Side-chain replacements in a minibinder against DhaL

A binder at this site must cover nonpolar side chains on the target's helices while accommodating the charged groups and loop backbone around them. The target is DhaL, the ADP-binding subunit of PEP-dependent dihydroxyacetone kinase 2 from Cloacibacillus, possibly a single domain of it. All structures and effects on binding are computed estimates, presumably reasonable but not measured.

Target sequence: MVKVMEKVRETAESYGGGDFKGMLSAVGMAVLNMGGGATVPLFGSLFSGMARAIPEGVSELTKEQLAEALKSGEARLLKFSKAPLGAKTMVDALTPAVAAFAECGGDIAASLEAARLAAHEGCMKTKDYVAHFGRAKNLGERALGVPDPGAVSVSIIFKAFAKTAAEN

Starting binder, 68 residues in three helices: MLTAKERRRRIRARGGIPAYYMLAYAIVSGELEEEFSDVEDVEELERLIDENAEDLVEELAKKLEAKQ

Predicted structure:
């Protein structure tokens, strides 16, 4: 995730268009073009999908606009990831977080906190998933009790989102 | 320039979030994720995230809010 976020920062800092939708779209494309591990294009799809749902000229999102952006990012990521829930992937944290944000009845800060908790719970559940796929026999069960690294990354992102709106 | 605390209070009062805040915090948290294993004090890690994210928020705000 560090390499992905370094690319995100570089792209955001060099973006010259003056609008957030354009900035986030450029970020998504830059990450998609990085190459590297399987999770890199999933993060690129998340950012580009979020940008697609953000109106041009909008820099401050209502709760409804943020929910739409998150759903659009998730939908685009799922086009690249075919993994269902329970497959020990980043989807195990992302999908619960997006749903919790949209379903929370509170304000934007409360909704981001609900998403953070759901991402964390989804991430922690991946500790139990390793043994459910045929690749488990290749490694034995040494990885049991270890959360999926991609799910950990998603949990960190939603913790960061909640931190932006949380009252000290 | 508002402090982080003042910006968070404004978000609650207005019911909206400047999306570049979220982007800045995600960038900094992601970059410092490796530092978590080397920083035993979670409070220090969170302070580092806040300090670095505030610098980036200010930078992005200038690029995006210049057309207010």
């Amino acid at each position: 995730m560090v390499k992905v976020m370094e690319k995100v920062r570089e792209t955001a800092e060099s973006y010259g268009g003056g609008d957030f939708k354009g900035m986030l779209s450029a970020v998504g494309m830059a990450v998609l073009n990085m190459g590297g591990g399987a999770t890199v294009p999933l993060f690129g799809s998340l950012f580009s999908g979020m940008a697609r749902a953000i109106p041009e000229g909008v820099s401050e999102l209502t709760k409804e606009q943020l929910a739409e952006a998150l759903k659009s990012g998730e939908a685009r990521l799922l086009k690249f990831s075919k993994a269902p829930l329970g497959a020990k992937t980043m989807v195990d944290a992302l999908t619960p977080a997006v749903a919790a944000f949209a379903e929370c009845g509170g304000d934007i800060a409360a909704s981001l906190e609900a998403a953070r908790l759901a991402a964390h719970e989804g991430c922690m559940k991946t500790k139990d998933y390793v043994a459910h796929f045929g690749r488990a026999k290749n490694l034995g069960e040494r990885a049991l009790g270890v959360p999926d690294p991609g799910a950990v990354s998603v949990s960190i992102i939603f913790k960061a989102f909640a931190k932006t709106a949380a009252e000290n | 320039m508002l402090t982080a605390k003042e910006r968070r209070r404004r978000i609650r009062a207005r019911g909206g979030i400047p999306a570049y805040y979220m982007l800045a915090y995600a960038i900094v948290s992601g970059e410092l994720e490796e530092e978590f294993s080397d920083v035993e004090d979670v409070e220090e890690l969170e302070r580092l995230i806040d300090e670095n994210a505030e610098d980036l928020v200010e930078e992005l705000a200038k690029k995006l809010e210049a057309k207010q």

Each mutant is made from the running best, initially the starting binder, and compared with it. All replacements are in the binder.

Predicted binding by the mutant with isoleucine in place of Val28 resembles that of the running best. Both side chains, on the second helix, only graze target Arg9, so the extra carbon appears to find little to bury. Valine stays.

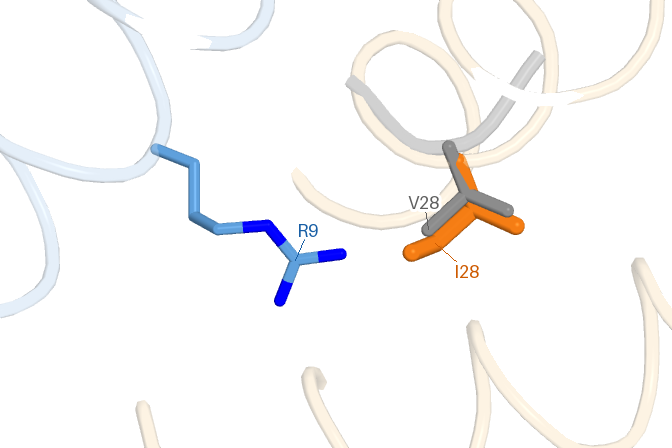
Isoleucine (orange) in place of Val28 (gray), with target Arg9 (blue). Only one of the repeated predictions is pictured each time, with dashes for its possible hydrogen bonds; the text goes by what most predictions agree on, which may be fewer bonds.

The mutant with phenylalanine in place of Glu34 is classified as strongly affinity-reducing in the prediction. The glutamate, on the second helix, rests against target Val2. A nonpolar ring might seem to suit that neighbor, but the mutant cannot be placed reliably on the target, leaving the cause unknown.

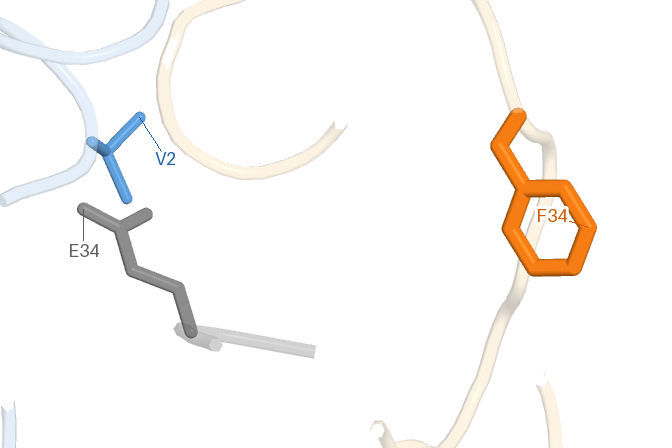
Phenylalanine in place of Glu34, overlaid on the earlier design's pose, with target Val2.

When introduced together, glutamine in place of Arg8 and tryptophan in place of Ile17 impair predicted binding. In the first helix, glutamine trades arginine's backbone hydrogen bond to target Lys163 for one to Thr164 and gives up its packing. In the following loop, tryptophan keeps the backbone bond to target Leu61 and reaches beyond Ile108 to Leu66 and Leu112. Wider nonpolar contact does not ensure a gain, though either replacement could be responsible.

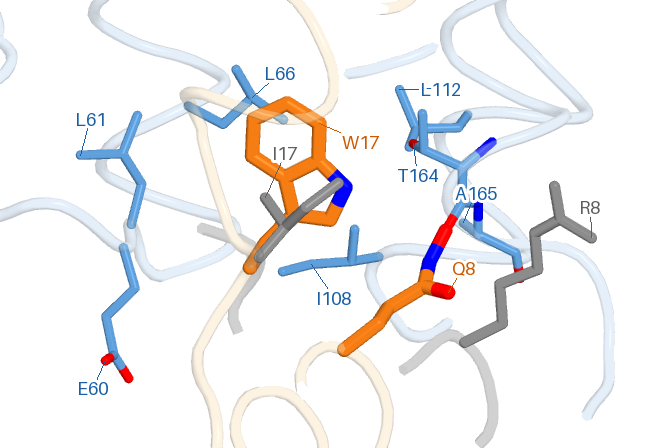
Glutamine in place of Arg8 and tryptophan in place of Ile17, with target Leu61, Leu66, Ile108, Leu112 and Thr164.

Valine in place of Met22 makes predicted binding much stronger. Methionine extends from the second helix to target Leu66 and Phe161, whereas valine meets target Phe20. The binder shifts, its first helix gaining contacts with target Thr164, Ala165 and Ala166 while its Glu46 loses salt bridges. The shorter side chain plausibly lets the helices seat better. This mutant becomes the running best.

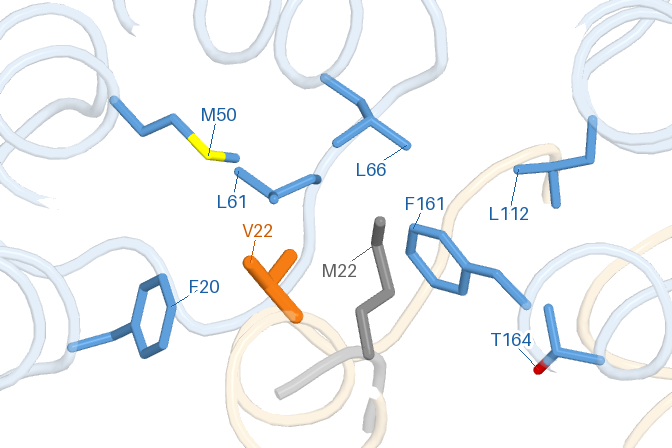
Valine in place of Met22, with target Phe20, Leu66, Phe161 and Thr164.

Predicted binding by the mutant with methionine in place of Glu43 trails that of the running best by a wide margin. Glutamate on the third helix lies against target His120, which methionine scarcely reaches. A carboxylate may be the better partner for the polar imidazole ring.

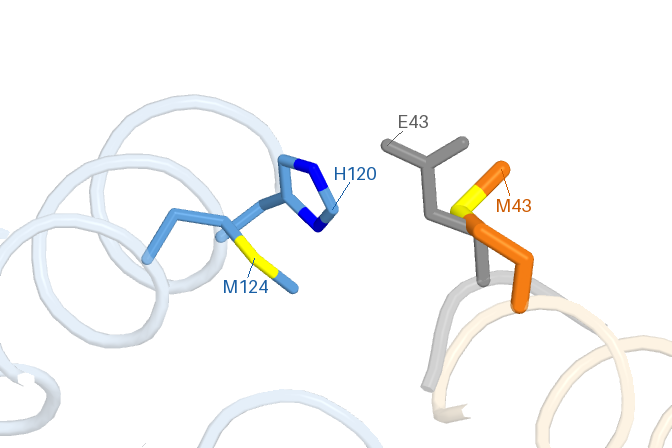
Methionine in place of Glu43, with target His120 and Met124.

The mutant with lysine in place of Ile11 and isoleucine in place of Glu31 is classified as affinity-reducing in the prediction. Lysine abandons the first helix's packing at this position against target Thr164 and Ala165 and only brushes Glu60. Isoleucine, on the second helix, cannot keep the salt bridge to target Arg9. Either loss could matter.

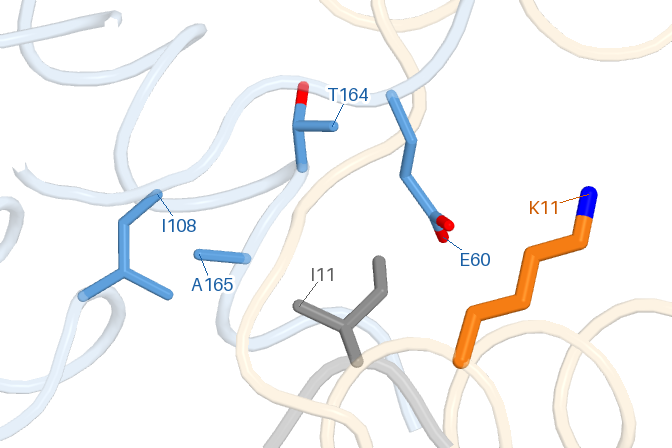
Lysine in place of Ile11, with target Glu60, Thr164 and Ala165.

When introduced together, glutamine in place of Arg12 and aspartate in place of Glu46 have little effect on predicted binding. Glutamine on the first helix still bonds to target backbone, at Thr164 and Ala165 instead of Ala165 and Ala166. The shorter aspartate on the third helix loses hydrogen bonds to target His120 and Ser155 but stays against Lys159. These polar contacts seem adaptable, unless the two effects cancel. Neither replacement is kept.

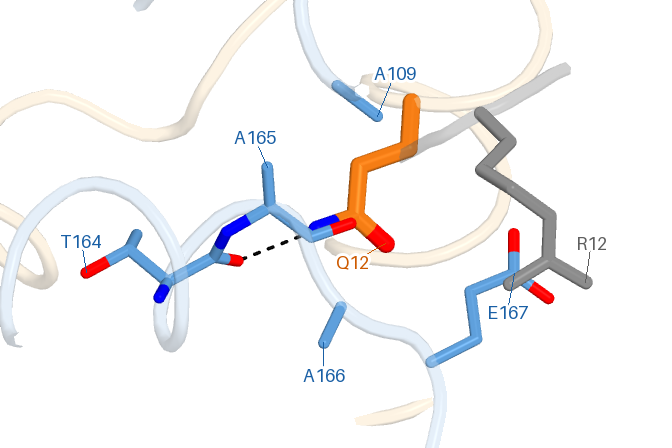
Glutamine in place of Arg12, with target Thr164, Ala165, Ala166 and Glu167.

Glutamate in place of Gln68 makes predicted binding much weaker. The terminal glutamine forms hydrogen bonds with the backbone of target Tyr15, Gly18 and Asp19, while glutamate merely touches Gly18. The two are nearly identical in shape, which suggests that the amide matters: a carboxylate cannot donate hydrogen bonds and may be repelled by target Asp19.

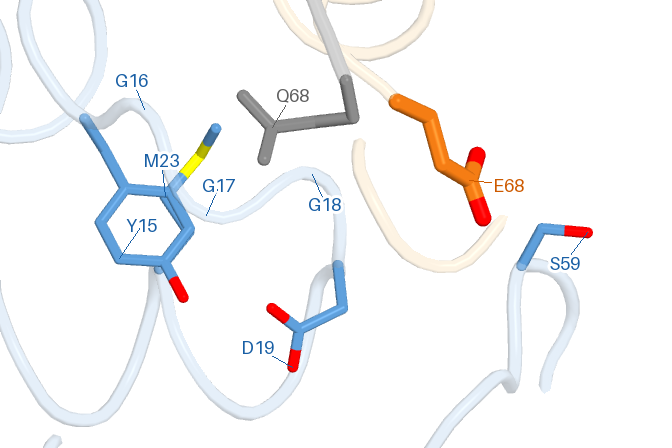
Glutamate in place of Gln68, with target Tyr15, Gly18 and Asp19.

Predicted binding by the mutant with alanine in place of Gly15 falls far behind that of the running best. Both residues make only glancing contact near target Lys63 and Ile108, which hardly explains the result. The loop after the first helix may need a backbone conformation that glycine adopts more easily.

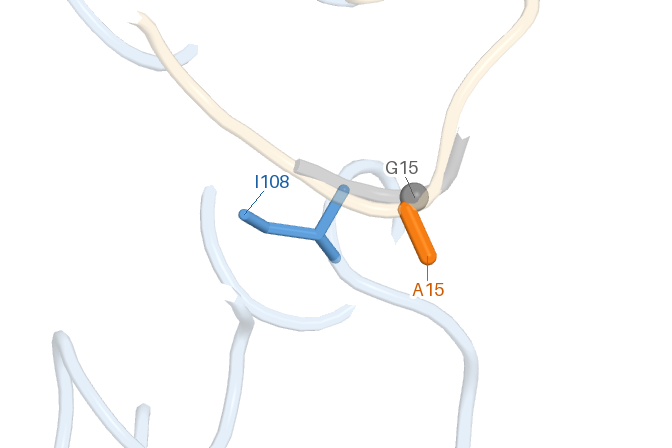
Alanine in place of Gly15, with target Ile108.

The mutant with lysine in place of Glu31 is classified as affinity-reducing in the prediction. The salt bridge to target Arg9 disappears, and lysine finds no lasting partner, as expected for a positive charge placed beside another.

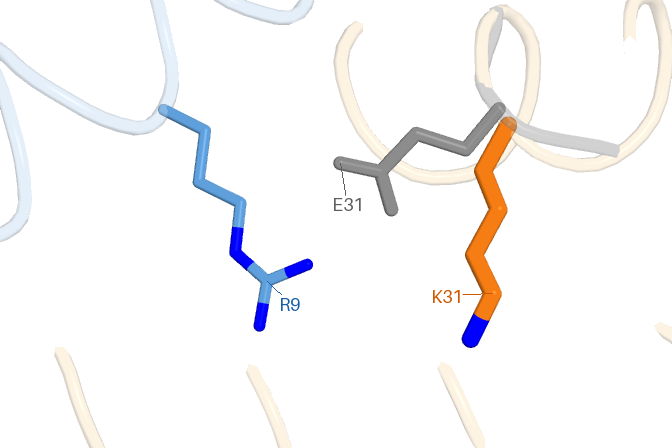
Lysine in place of Glu31, with target Arg9.

When introduced into this binder, lysine in place of Glu43 greatly impairs predicted binding. Contact with target His120 is lost, and the distant binder Tyr20 also lets go of target Phe20. Together with the methionine result, this suggests that side-chain length alone cannot stand in for the acid.

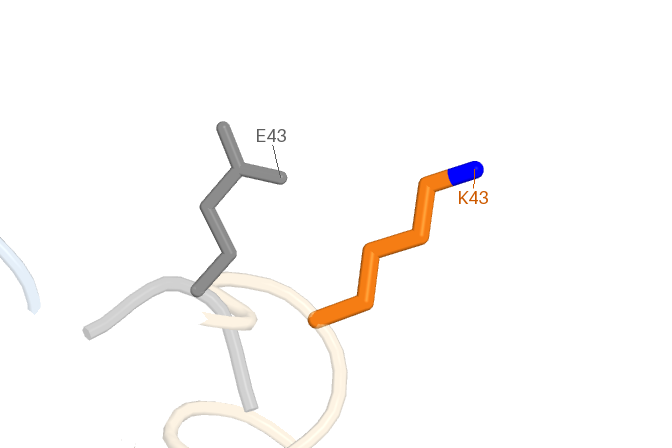
Lysine in place of Glu43, with the old binder overlaid on the new pose and no target residue near enough to draw.

Aspartate in place of Ser29 makes predicted binding much weaker. Serine on the second helix sits against target Ile157, and the mutant yields no dependable arrangement of the two chains. Burying a charge beside a nonpolar side chain would be costly, although that explanation is an inference.

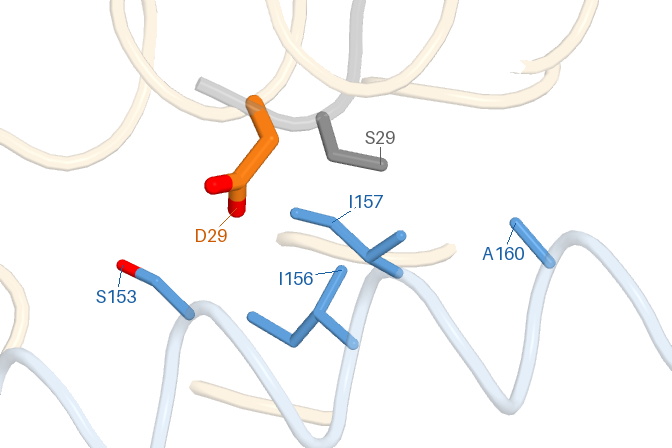
Aspartate in place of Ser29, with target Ile156, Ile157 and Ala160.

Predicted binding by the mutant with tryptophan in place of Gly16 and lysine in place of Glu34 trails that of the running best considerably. Tryptophan presses on target Glu60 and Thr62, which the loop glycine only skims, and lysine retains the contact with target Val2. These contacts do not account for the decline. Strain in the loop and the charge reversal are both possible causes.

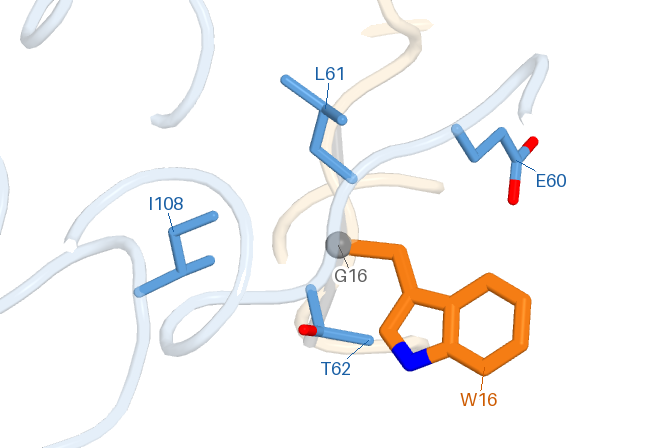
Tryptophan in place of Gly16, with target Glu60, Leu61 and Thr62.

The mutant with serine in place of Ala19 and phenylalanine in place of Leu45 is classified as strongly affinity-reducing in the prediction. Alanine on the second helix fits against target Phe20 and Leu61 and shares a backbone hydrogen bond with Ser59. Leucine on the third helix covers target Ile156. No reliable complex emerges, so a buried hydroxyl and an oversized ring remain equally open explanations.

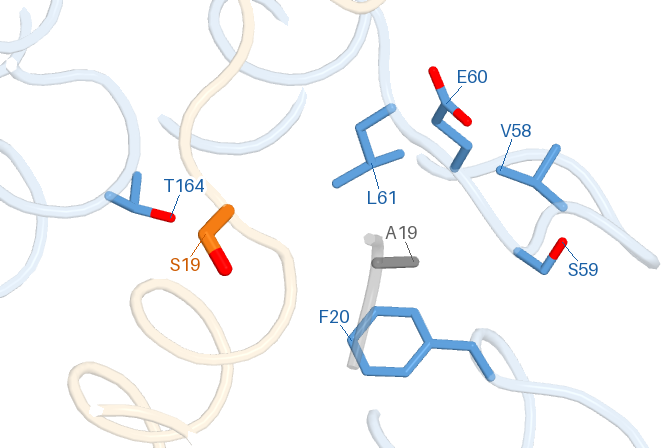
Serine in place of Ala19, overlaid on the earlier design's pose, with target Phe20, Ser59 and Leu61.

When introduced together, valine in place of Ile17 and arginine in place of Lys67 improve predicted binding. Valine preserves the backbone bond to target Leu61 and the packing on Ile108, exchanging Phe161 for Ala165. Arginine, at the end of the third helix, keeps the bond to the backbone of target Glu13 and also lies against that residue. Either may supply the gain, and both are carried forward in the new running best.

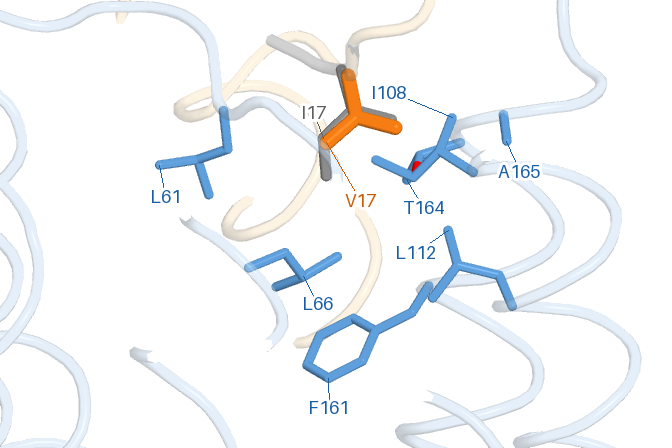
Valine in place of Ile17, with target Leu61, Ile108, Phe161 and Ala165.

Isoleucine in place of Val17 together with arginine in place of Tyr25 makes predicted binding much weaker. Tyrosine on the second helix spreads over target Ala160, Lys163, Thr164 and Glu167, and the mutant has no trustworthy placement. Since earlier designs accommodate Ile17, suspicion falls on swapping the ring for a positive charge near target Lys163, but that change is not tested alone.

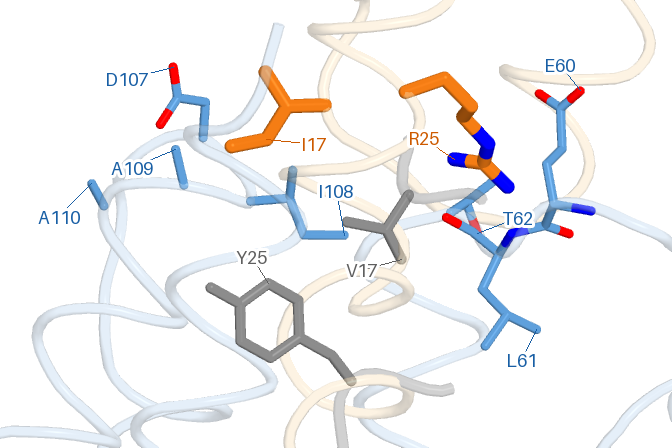
Isoleucine in place of Val17 and arginine in place of Tyr25, overlaid on the earlier design's pose, with target Glu60, Leu61, Thr62 and Ile108.

Predicted binding by the mutant with lysine in place of Gln68 lies far below that of the running best. The hydrogen bonds to the backbone of target Gly18 and Asp19 vanish, leaving faint contact with Gly18 and Ser59. With both charges disfavored, this loop appears to prefer the neutral amide.

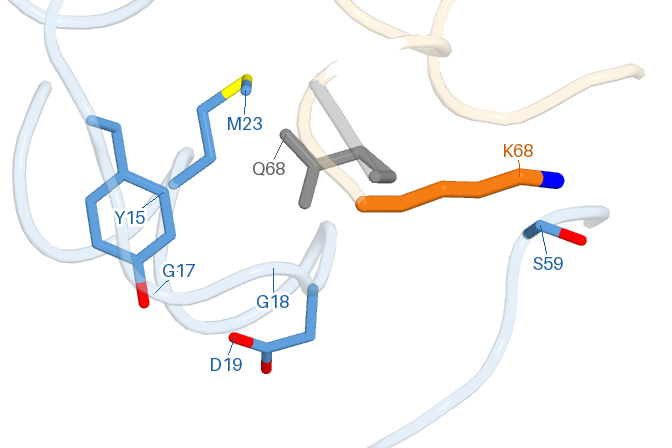
Lysine in place of Gln68, with target Gly18, Asp19 and Ser59.

The mutant with isoleucine in place of Val17 and methionine in place of Glu33 is classified as strongly affinity-reducing in the prediction. Isoleucine keeps valine's contacts and adds packing on target Leu61 and Thr164. Methionine on the second helix adds target Val152 but forfeits the hydrogen bond to Ser153, and binder Asp50 loses its salt bridge to target Lys163. The polar losses may outweigh the added packing, though the replacements cannot be judged separately.

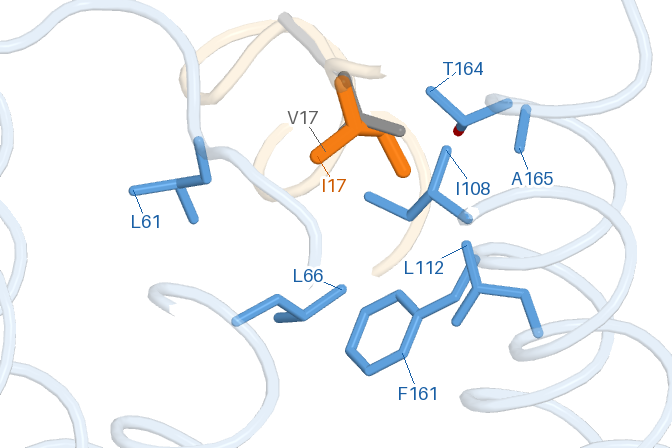
Isoleucine in place of Val17, with target Leu61, Ile108, Thr164 and Ala165.

When introduced into this binder, glutamine in place of Glu31 impairs predicted binding. A hydrogen bond to target Arg9 survives, but the salt bridge does not. Alongside the lysine and isoleucine mutants, this points to the negative charge as the useful feature.

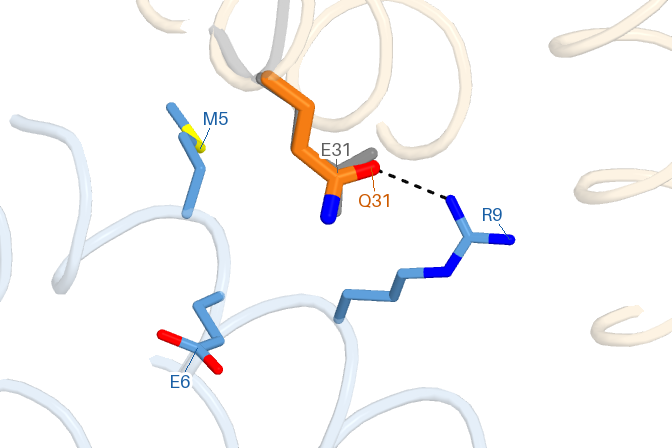
Glutamine in place of Glu31, with target Met5, Glu6 and Arg9.

The best design overall carries valine in place of Ile17, valine in place of Met22 and arginine in place of Lys67. Its modelled interface is confident, and its predicted binding is far stronger than that of the starting binder.

Final sequence: MLTAKERRRRIRARGGVPAYYVLAYAIVSGELEEEFSDVEDVEELERLIDENAEDLVEELAKKLEARQ

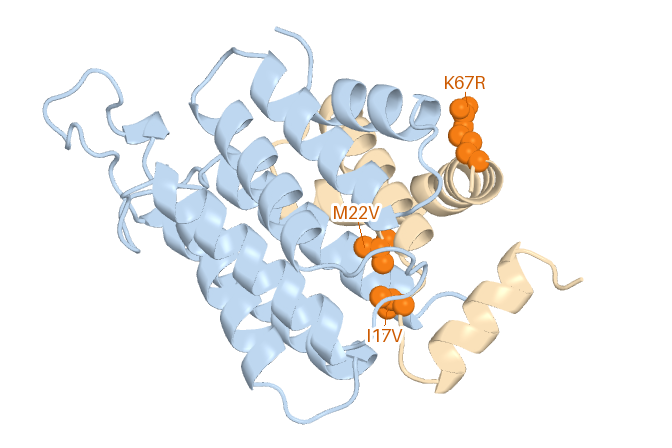
The final complex, with the target pale blue, the binder pale orange and the side chains that differ from the start as orange spheres.

The predictions favor compact nonpolar side chains against the target surface formed by Phe20, Leu61, Ile108, Phe161 and Thr164. Binder Val22 has the clearest support. Val17, Ala19 and Tyr25 also carry this part of the interface, while Leu45 covers target Ile156 and Arg67 meets target Glu13, although the evidence for each comes from paired replacements.

Around this core, the predictions favor specific polar partners: binder Glu31 for target Arg9, binder Glu43 for target His120, and binder Gln68 for the backbone of target Gly18 and Asp19. Less certainly, they favor binder Glu33 for target Ser153. In the binder, they argue against replacing Gly15, placing an acid at position 29, an aromatic ring at 34 or either charge at 68, and removing the acids at 31 and 43. Added bulk brings no predicted gain in any of these mutants, even where it touches more of the target.